The starting design was a 73-residue, three-helix minibinder that laid its second and third helices against a mostly helical patch of 3-demethoxyubiquinol 3-hydroxylase from Cupriavidus necator.

Target sequence: MDTLIKEFDVALRAIAGATRTARANPADRLAPDTEQMSADERRHVAGLMRINHVGEVCAQALYQAQKLTARDGAVRAQMDAAAREEEDHLAWCAERLRELGSRPSLLNPLWYAGAFAIGWMAGRAGDRVSLGFVAETERQVEHHLGGHLDRLPEADGRSRAILEQMRDDEIRHGNAARDAGGIPLPAPVRALMRGASRVMTTAAYRI

Starting binder: MSKYKEAFKDMLKYFAKNGSPEQKTLAIVLFVLVMLEEVFEKVFEKFDDDDEEEYDEMLDEFEEEMEEEFDEL

Here is the predicted structure of the unmutated complex.
């Protein structure tokens, strides 16, 4: 009973962009920069930050589902720790979206529900499969973050600081999942994940 | 099958442009679900294929087509 209430609360906070942070926002050390960007540049950066926010919504959903289904206490603790870091990422992205005059994806309930279902199924398949999904998810997120960093306007130091910290965190999460015994997923499964990711990013950039 | 799916997508595009706020939201959600189903179909056609590059080429082509359709919304 308490577990369901806690999971529902986490979902609502992630979907609404009202997450709490344990770490300071990396952008806090930098001066405001939105006036140095054109309206078109602000819309573009908002699209990129919305994609990143959606990625963190999905990551949170996956970690929560896999935490609930984990059989090994060490795996469960690892998932829980990663989920707490994703709350920081969610908050940083949501704050940046507000700074740019934008908002999180209107489809966040869809993204969260889908990722949670996938995480549940992966966790039911076993901890090694679950960790394999984590590793693949983090690899794909790392790829997206690299591309987004290359596409940021030169003037946008604040988004850059956020994405650089997120990339470092996601690399660490992926390495930890592989080290904990995550198996490589079959190529068709990885292709499904990449295809779903492309649908998600295309939609999230716009809405 | 493909014929019915295309008609359905056309209907969703219509409501995404012309519908009430609730109809627009539903149309976009359903359009996303159709795109996800199409990814499943394309990957399923190559289920025993371990060639990562072939999957990526297929997904690149799919993404270009999908982006054009999203721009119609």
């Amino acid at each position: 009973m308490d577990t369901l209430i806690k999971e529902f609360d986490v979902a609502l906070r992630a979907i609404a962009g009202a997450t709490r942070t344990a770490r300071a926002n990396p952008a806090d050390r930098l001066a405001p920069d939105t006036e140095q960007m054109s309206a078109d540049e602000r819309r573009h950066v908002a699209g990129l930050m919305r994609i990143n926010h959606v990625g963190e919504v999905c990551a949170q959903a996956l970690y929560q589902a896999q935490k609930l289904t984990a059989r090994d206490g060490a795996v469960r603790a690892q998932m829980d720790a990663a989920a707490r870091e994703e709350e920081d990422h969610l908050a940083w992205c949501a704050e940046r979206l507000r700074e740019l005059g934008s908002r999180p994806s209107l489809l966040n309930p869809l993204w969260y529900a889908g990722a949670f279902a996938i995480g549940w199924m992966a966790g039911r398949a076993g901890d090694r499969v679950s960790l394999g999904f984590v590793a693949e998810t983090e690899r794909q997120v790392e790829h997206h973050l690299g591309g987004h960093l290359d596409r940021l306007p030169e003037a946008d130091g604040r988004s850059r600081a956020i994405l650089e910290q997120m990339r470092d965190d996601e690399i660490r999460h992926g390495n930890a999942a592989r080290d904990a015994g995550g198996i490589p997923l079959p190529a068709p499964v990885r292709a499904l994940m990449r295809g779903a990711s492309r649908v998600m990013t295309t939609a999230a950039y716009r809405i | 099958m493909s014929k019915y799916k295309e008609a359905f997508k056309d209907m969703l595009k219509y409501f995404a442009k012309n519908g009430s706020p609730e109809q627009k939201t539903l149309a976009i959600v359903l359009f996303v679900l159709v795109m996800l189903e199409e990814v499943f179909e394309k990957v399923f056609e190559k289920f025993d294929d371990d060639d990562e590059e072939e999957y990526d080429e297929m997904l690149d082509e799919f993404e270009e087509e999908m982006e054009e359709e999203f721009d119609e919304l």

Nothing here was measured; structures and binding effects alike were computational predictions. Residues numbered above 100 belong to the target, and the others named here to the binder.

Helix 2 set nonpolar side chains against L107, L110, W111 and the target helix face from P188 to V199. Helix 3 added packing and paired its acidic residues with R190, R194, R198 and R206. Each step began from the reference, the best design so far.

Step 1 made the swap M35→Q in helix 2, where methionine had rested on V199. The variant was flagged as probably binding far more loosely than the reference, and was dropped. It could not be placed reliably on the target, so no contacts explained the loss.

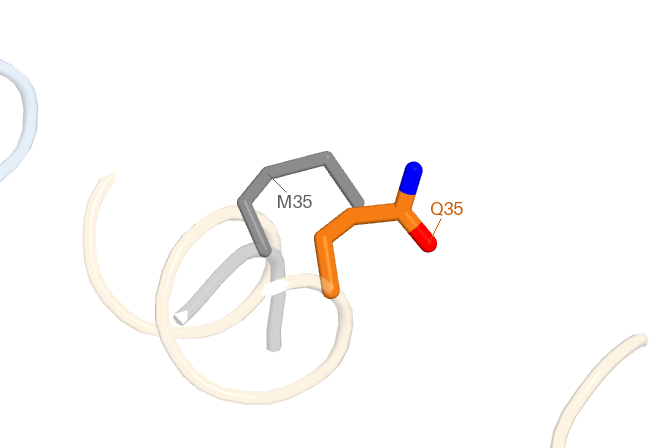
M35→Q, with the old binder overlaid on the new pose, the old side chain gray and the new orange; target residues, otherwise blue, are too distant to appear. In every panel, a dashed line is a polar contact in that particular model; the text counts only contacts that most of the models share.

Step 2 combined V32→I in helix 2 with M66→V and E67→I in helix 3. V32 had touched L110 and W111, M66 had met R198, V199 and T202, and E67 had grazed T202 and R206. The swaps were neutral for predicted affinity and were not kept. I32 reached A203 but left L110, and the shorter V66 lost R198, so gains and losses may have cancelled.

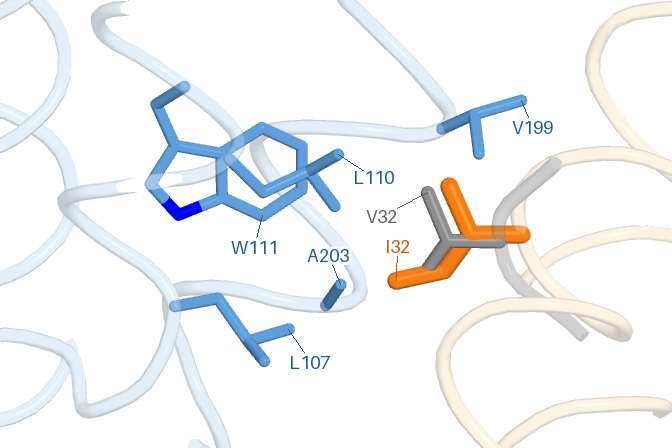
V32→I beside target L110, W111 and A203.

Step 3 changed the loop before helix 3 with F47→W, D49→T and D50→E. F47 had only brushed P188, and both aspartates A187. With these swaps present, the binder's hold was predicted to tighten, and this became the reference. W47 and T49 stayed marginal, while E50 lay against A187 and hydrogen-bonded to its backbone. Glutamate's extra carbon plausibly supplied the reach, although no swap was tested alone.

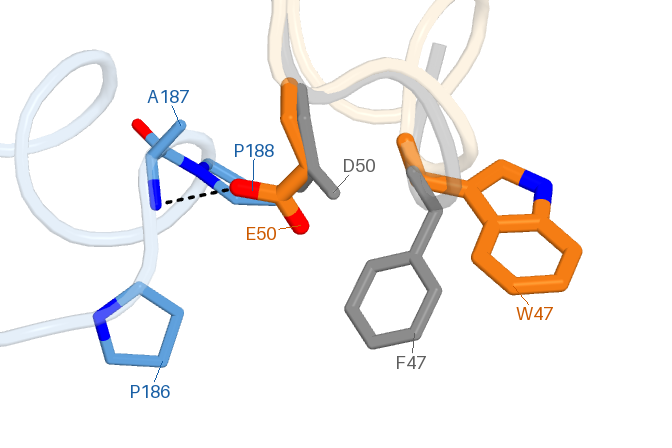
D50→E and F47→W near target P186, A187 and P188.

Step 4 tried V32→I and V39→L in helix 2, where the valines touched W111 and G195, respectively. Relative to the reference, computed binding persisted about unchanged, and neither was retained. I32 added L110 and A203, and L39 added A196, but binder L59 shifted from G195 to A191. The added bulk perhaps rearranged packing without improving it.

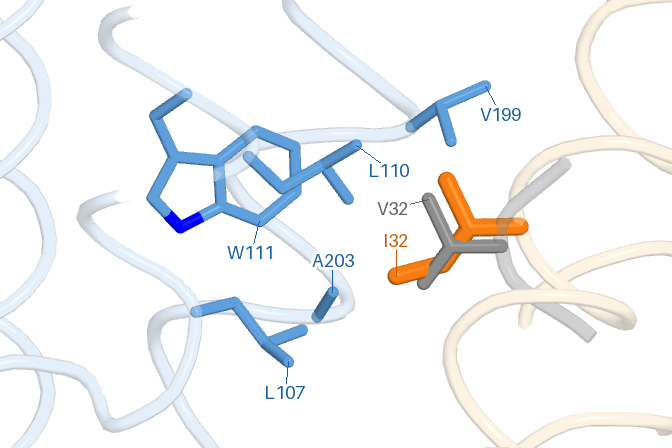
V32→I among target L110, W111 and A203.

Step 5 introduced L36→I, T49→D, E67→D and F70→L. L36 in helix 2 had covered A196 and V199, and F70 in helix 3 had covered T202, A203 and R206; T49 and E67 scarcely reached the target. Binding was predicted to be far looser, and the reference stood. No dependable pose emerged. Altered branching at 36 or the missing ring at 70 might have spoiled the fit, but the four effects could not be separated.

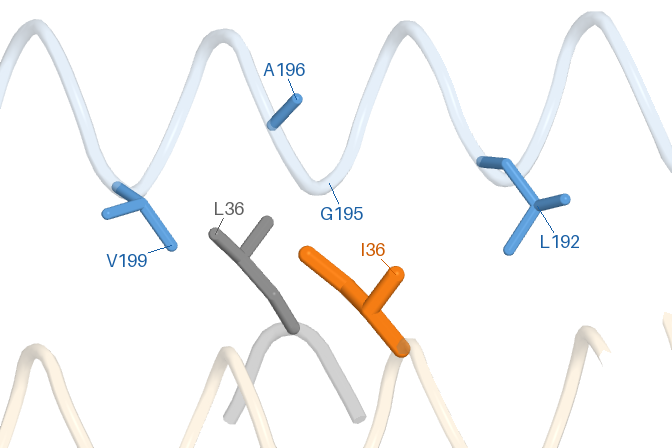
L36→I near target A196 and V199, with the old binder overlaid on the new pose.

Step 6 paired V32→I with E67→I; the valine had touched W111, and the glutamate had skimmed T202 and R206. The pair slightly enhanced predicted affinity and entered the reference. I32 now met L110, W111 and A203, while I67 remained peripheral. An extra methyl group may have suited that nonpolar patch, though I32 had brought no gain in earlier combinations.

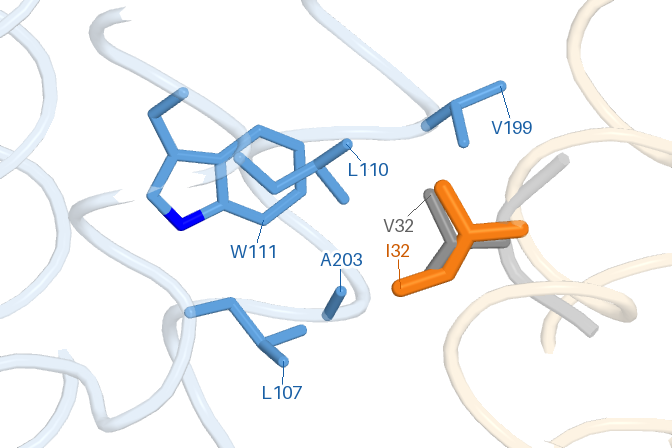
V32→I with target L107, L110, W111, V199 and A203.

Step 7 made F40→M in helix 2 and D60→Y, F62→V and F70→R in helix 3. F40 had contacted L192, D60 had paired with R198, F62 had met V199, and F70 had lain on T202 and A203. With these swaps, the modelled hold loosened greatly, and they were discarded. M40 kept L192 and R70 hydrogen-bonded to the T202 backbone, but V62 hardly reached V199, and the salt bridges from positions 60 and 71 vanished. Lost packing and a less acidic surface facing the target's arginines were likely contributors.

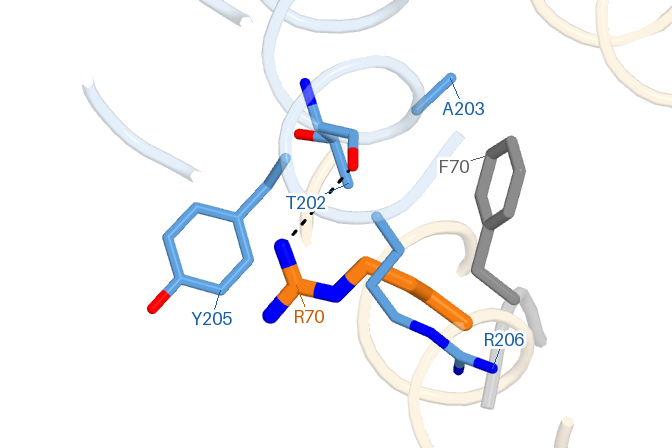
F70→R beside target T202, A203 and R206.

Step 8 placed T25→Y, E38→V and V39→L along helix 2. Of the old residues, only V39 had a steady partner, G195. Predicted binding stayed level with the reference, which was retained. Y25 reached L106 and L107, L39 added A196, and V38 found no partner. Binder I32, M35 and V43 lost contacts, possibly offsetting the gains.

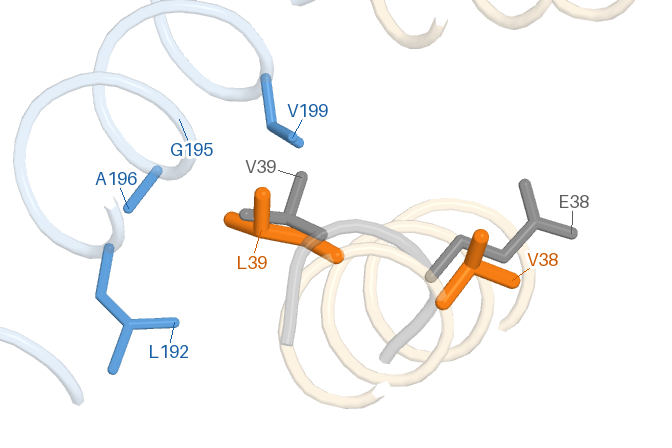
V39→L and E38→V, shown with target L192, G195 and A196.

Step 9 tested M35→E alone, replacing the methionine on V199. In predicted binding it was indistinguishable from the reference, and it was set aside. E35 still lay against V199, presumably through its methylene groups, which suggested that this contact did not require methionine.

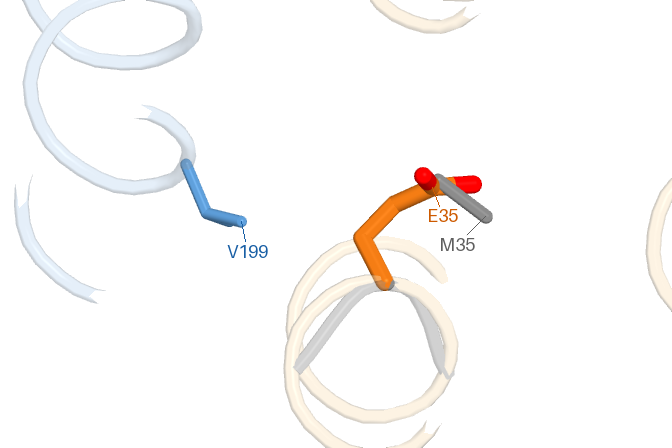
M35→E beside target V199.

Step 10 combined T25→Y, L36→M, M66→V and E69→D. L36 had touched A196 and V199, and M66 had touched V199 and T202; the other two lacked lasting contacts. The swaps slightly enhanced computed affinity, and all were carried forward. M36 and V66 kept those partners, while Y25 lay against L106 and L107 and hydrogen-bonded to the L106 backbone. Binder I28 also gained L107. Tyrosine's ring and hydroxyl seemed suited to a loop offering both leucines and accessible backbone, but its share was uncertain, since step 8 had included it without benefit.

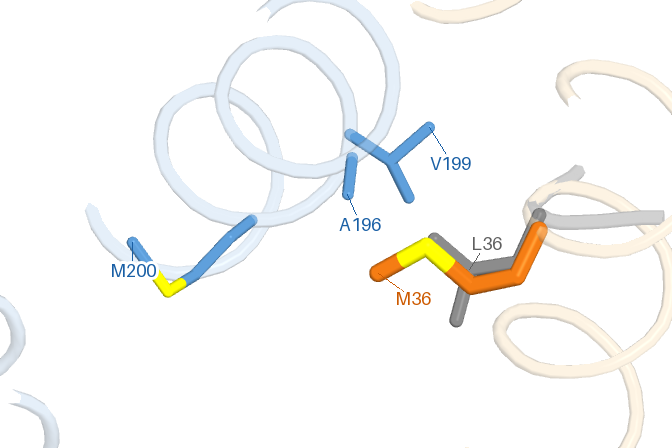
L36→M near target A196, V199 and M200.

Step 11 isolated V39→L, at a valine now touching L192 and G195. With leucine present, the binder's hold was expected to stay about the same, so valine remained. L39 added A196, but binder V43 lost A191, L59 lost G195, and D56 lost its salt bridge to R198. The larger side chain apparently gained contact at its neighbours' expense.

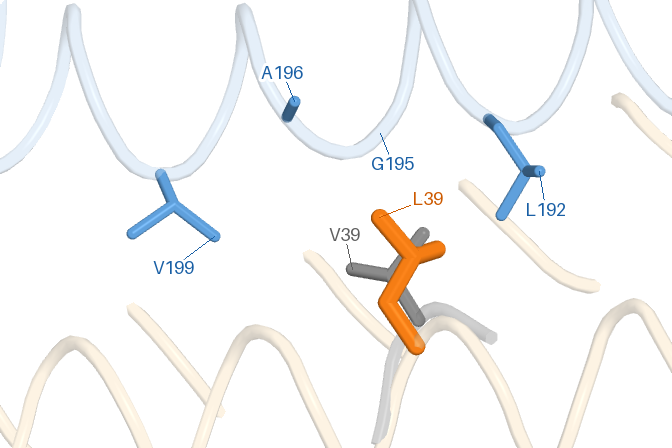
V39→L beside target L192, G195 and A196.

Step 12 made V39→S together with Y55→V, D56→Y and D71→E in helix 3. V39 had met L192 and G195, Y55 had covered A187, P188 and A191, D56 had paired with R194 and R198, and D71 with R206. Relative to the reference, predicted binding deteriorated sharply, and the set was rejected. S39 hydrogen-bonded to the G195 backbone but left L192, V55 merely grazed A191, and Y56 traded salt bridges for packing; E71 kept R206. Thinner nonpolar cover and lost charge pairs probably outweighed the new contacts.

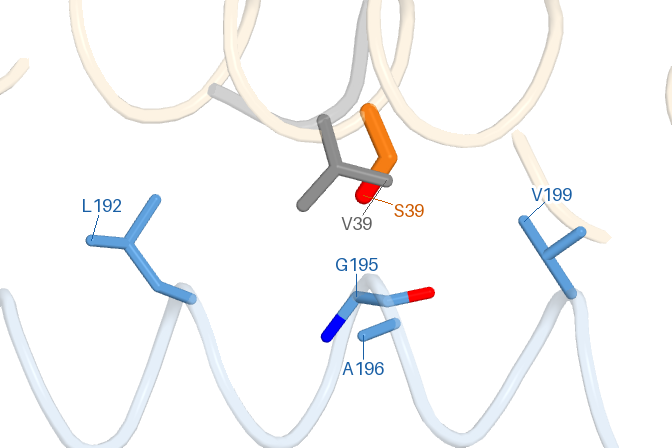
V39→S near target L192, G195 and A196.

Step 13 returned to M35→Q, with methionine still resting on V199. It was flagged as probably binding slightly more tightly, and became the reference. Q35 kept the V199 contact, so contacts did not explain the gain. The same swap had fared very badly in step 1, suggesting dependence on the surrounding sequence, or uncertainty in the predictions.

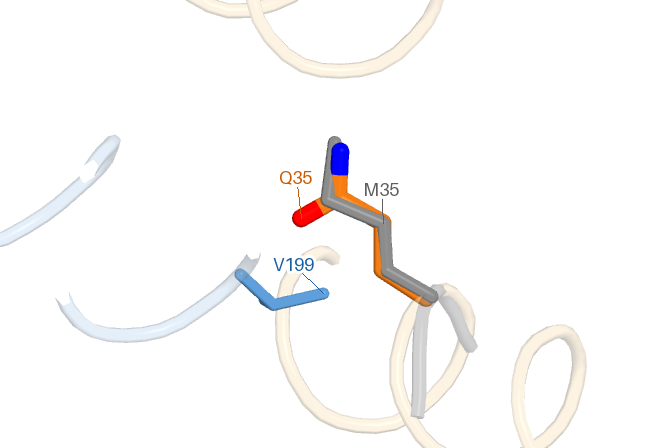
M35→Q beside target V199.

Step 14 tried K5→M in helix 1 with V29→I and F31→L in helix 2. Only V29 had consistently touched the target, at L110. The swaps were neutral for modelled affinity and were not adopted. I29 stayed on L110, M5 and L31 found no steady partners, and binder F70 lost T202, probably too little change to matter.

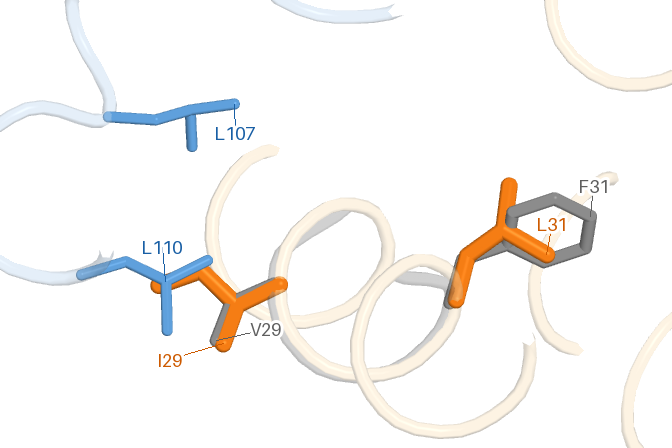
V29→I and F31→L, shown with target L107 and L110.

The best design was that of step 13, predicted to bind far better than the start. It carried T25→Y, V32→I, M35→Q, L36→M, F47→W, D49→T, D50→E, M66→V, E67→I and E69→D.

Final binder: MSKYKEAFKDMLKYFAKNGSPEQKYLAIVLFILVQMEEVFEKVFEKWDTEDEEEYDEMLDEFEEEVIEDFDEL

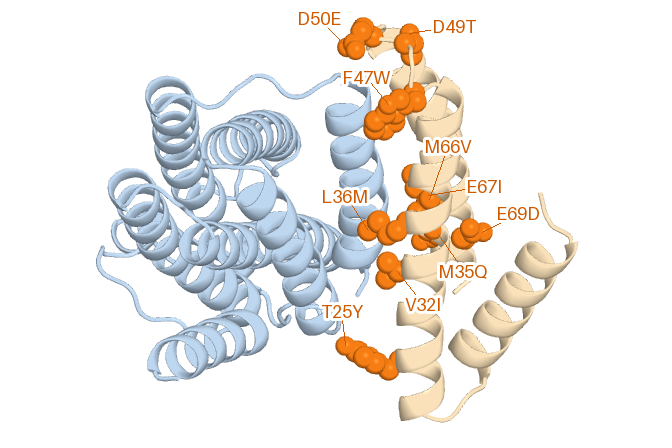
The final complex, with the target pale blue, the binder pale orange and side chains changed from the start as orange spheres.

For this target, the predictions favored a nonpolar strip on helix 2: I28, V29 and I32 toward L107, L110 and W111, and M36, V39, F40 and V43 along the face from P188 to V199. On helix 3 they favored aromatic rings at 55, 62 and 70, leucine at 59, and acids at 52, 56, 60, 63 and 71 opposite the arginines. At the edges, Y25 and E50 reached target backbone, though both arrived with other swaps. Position 35 accepted polar side chains in later designs, and extra bulk at 39 brought no predicted benefit. The combinations to avoid were those that replaced the helix 3 aromatics, including those that also removed acids facing R194 and R198.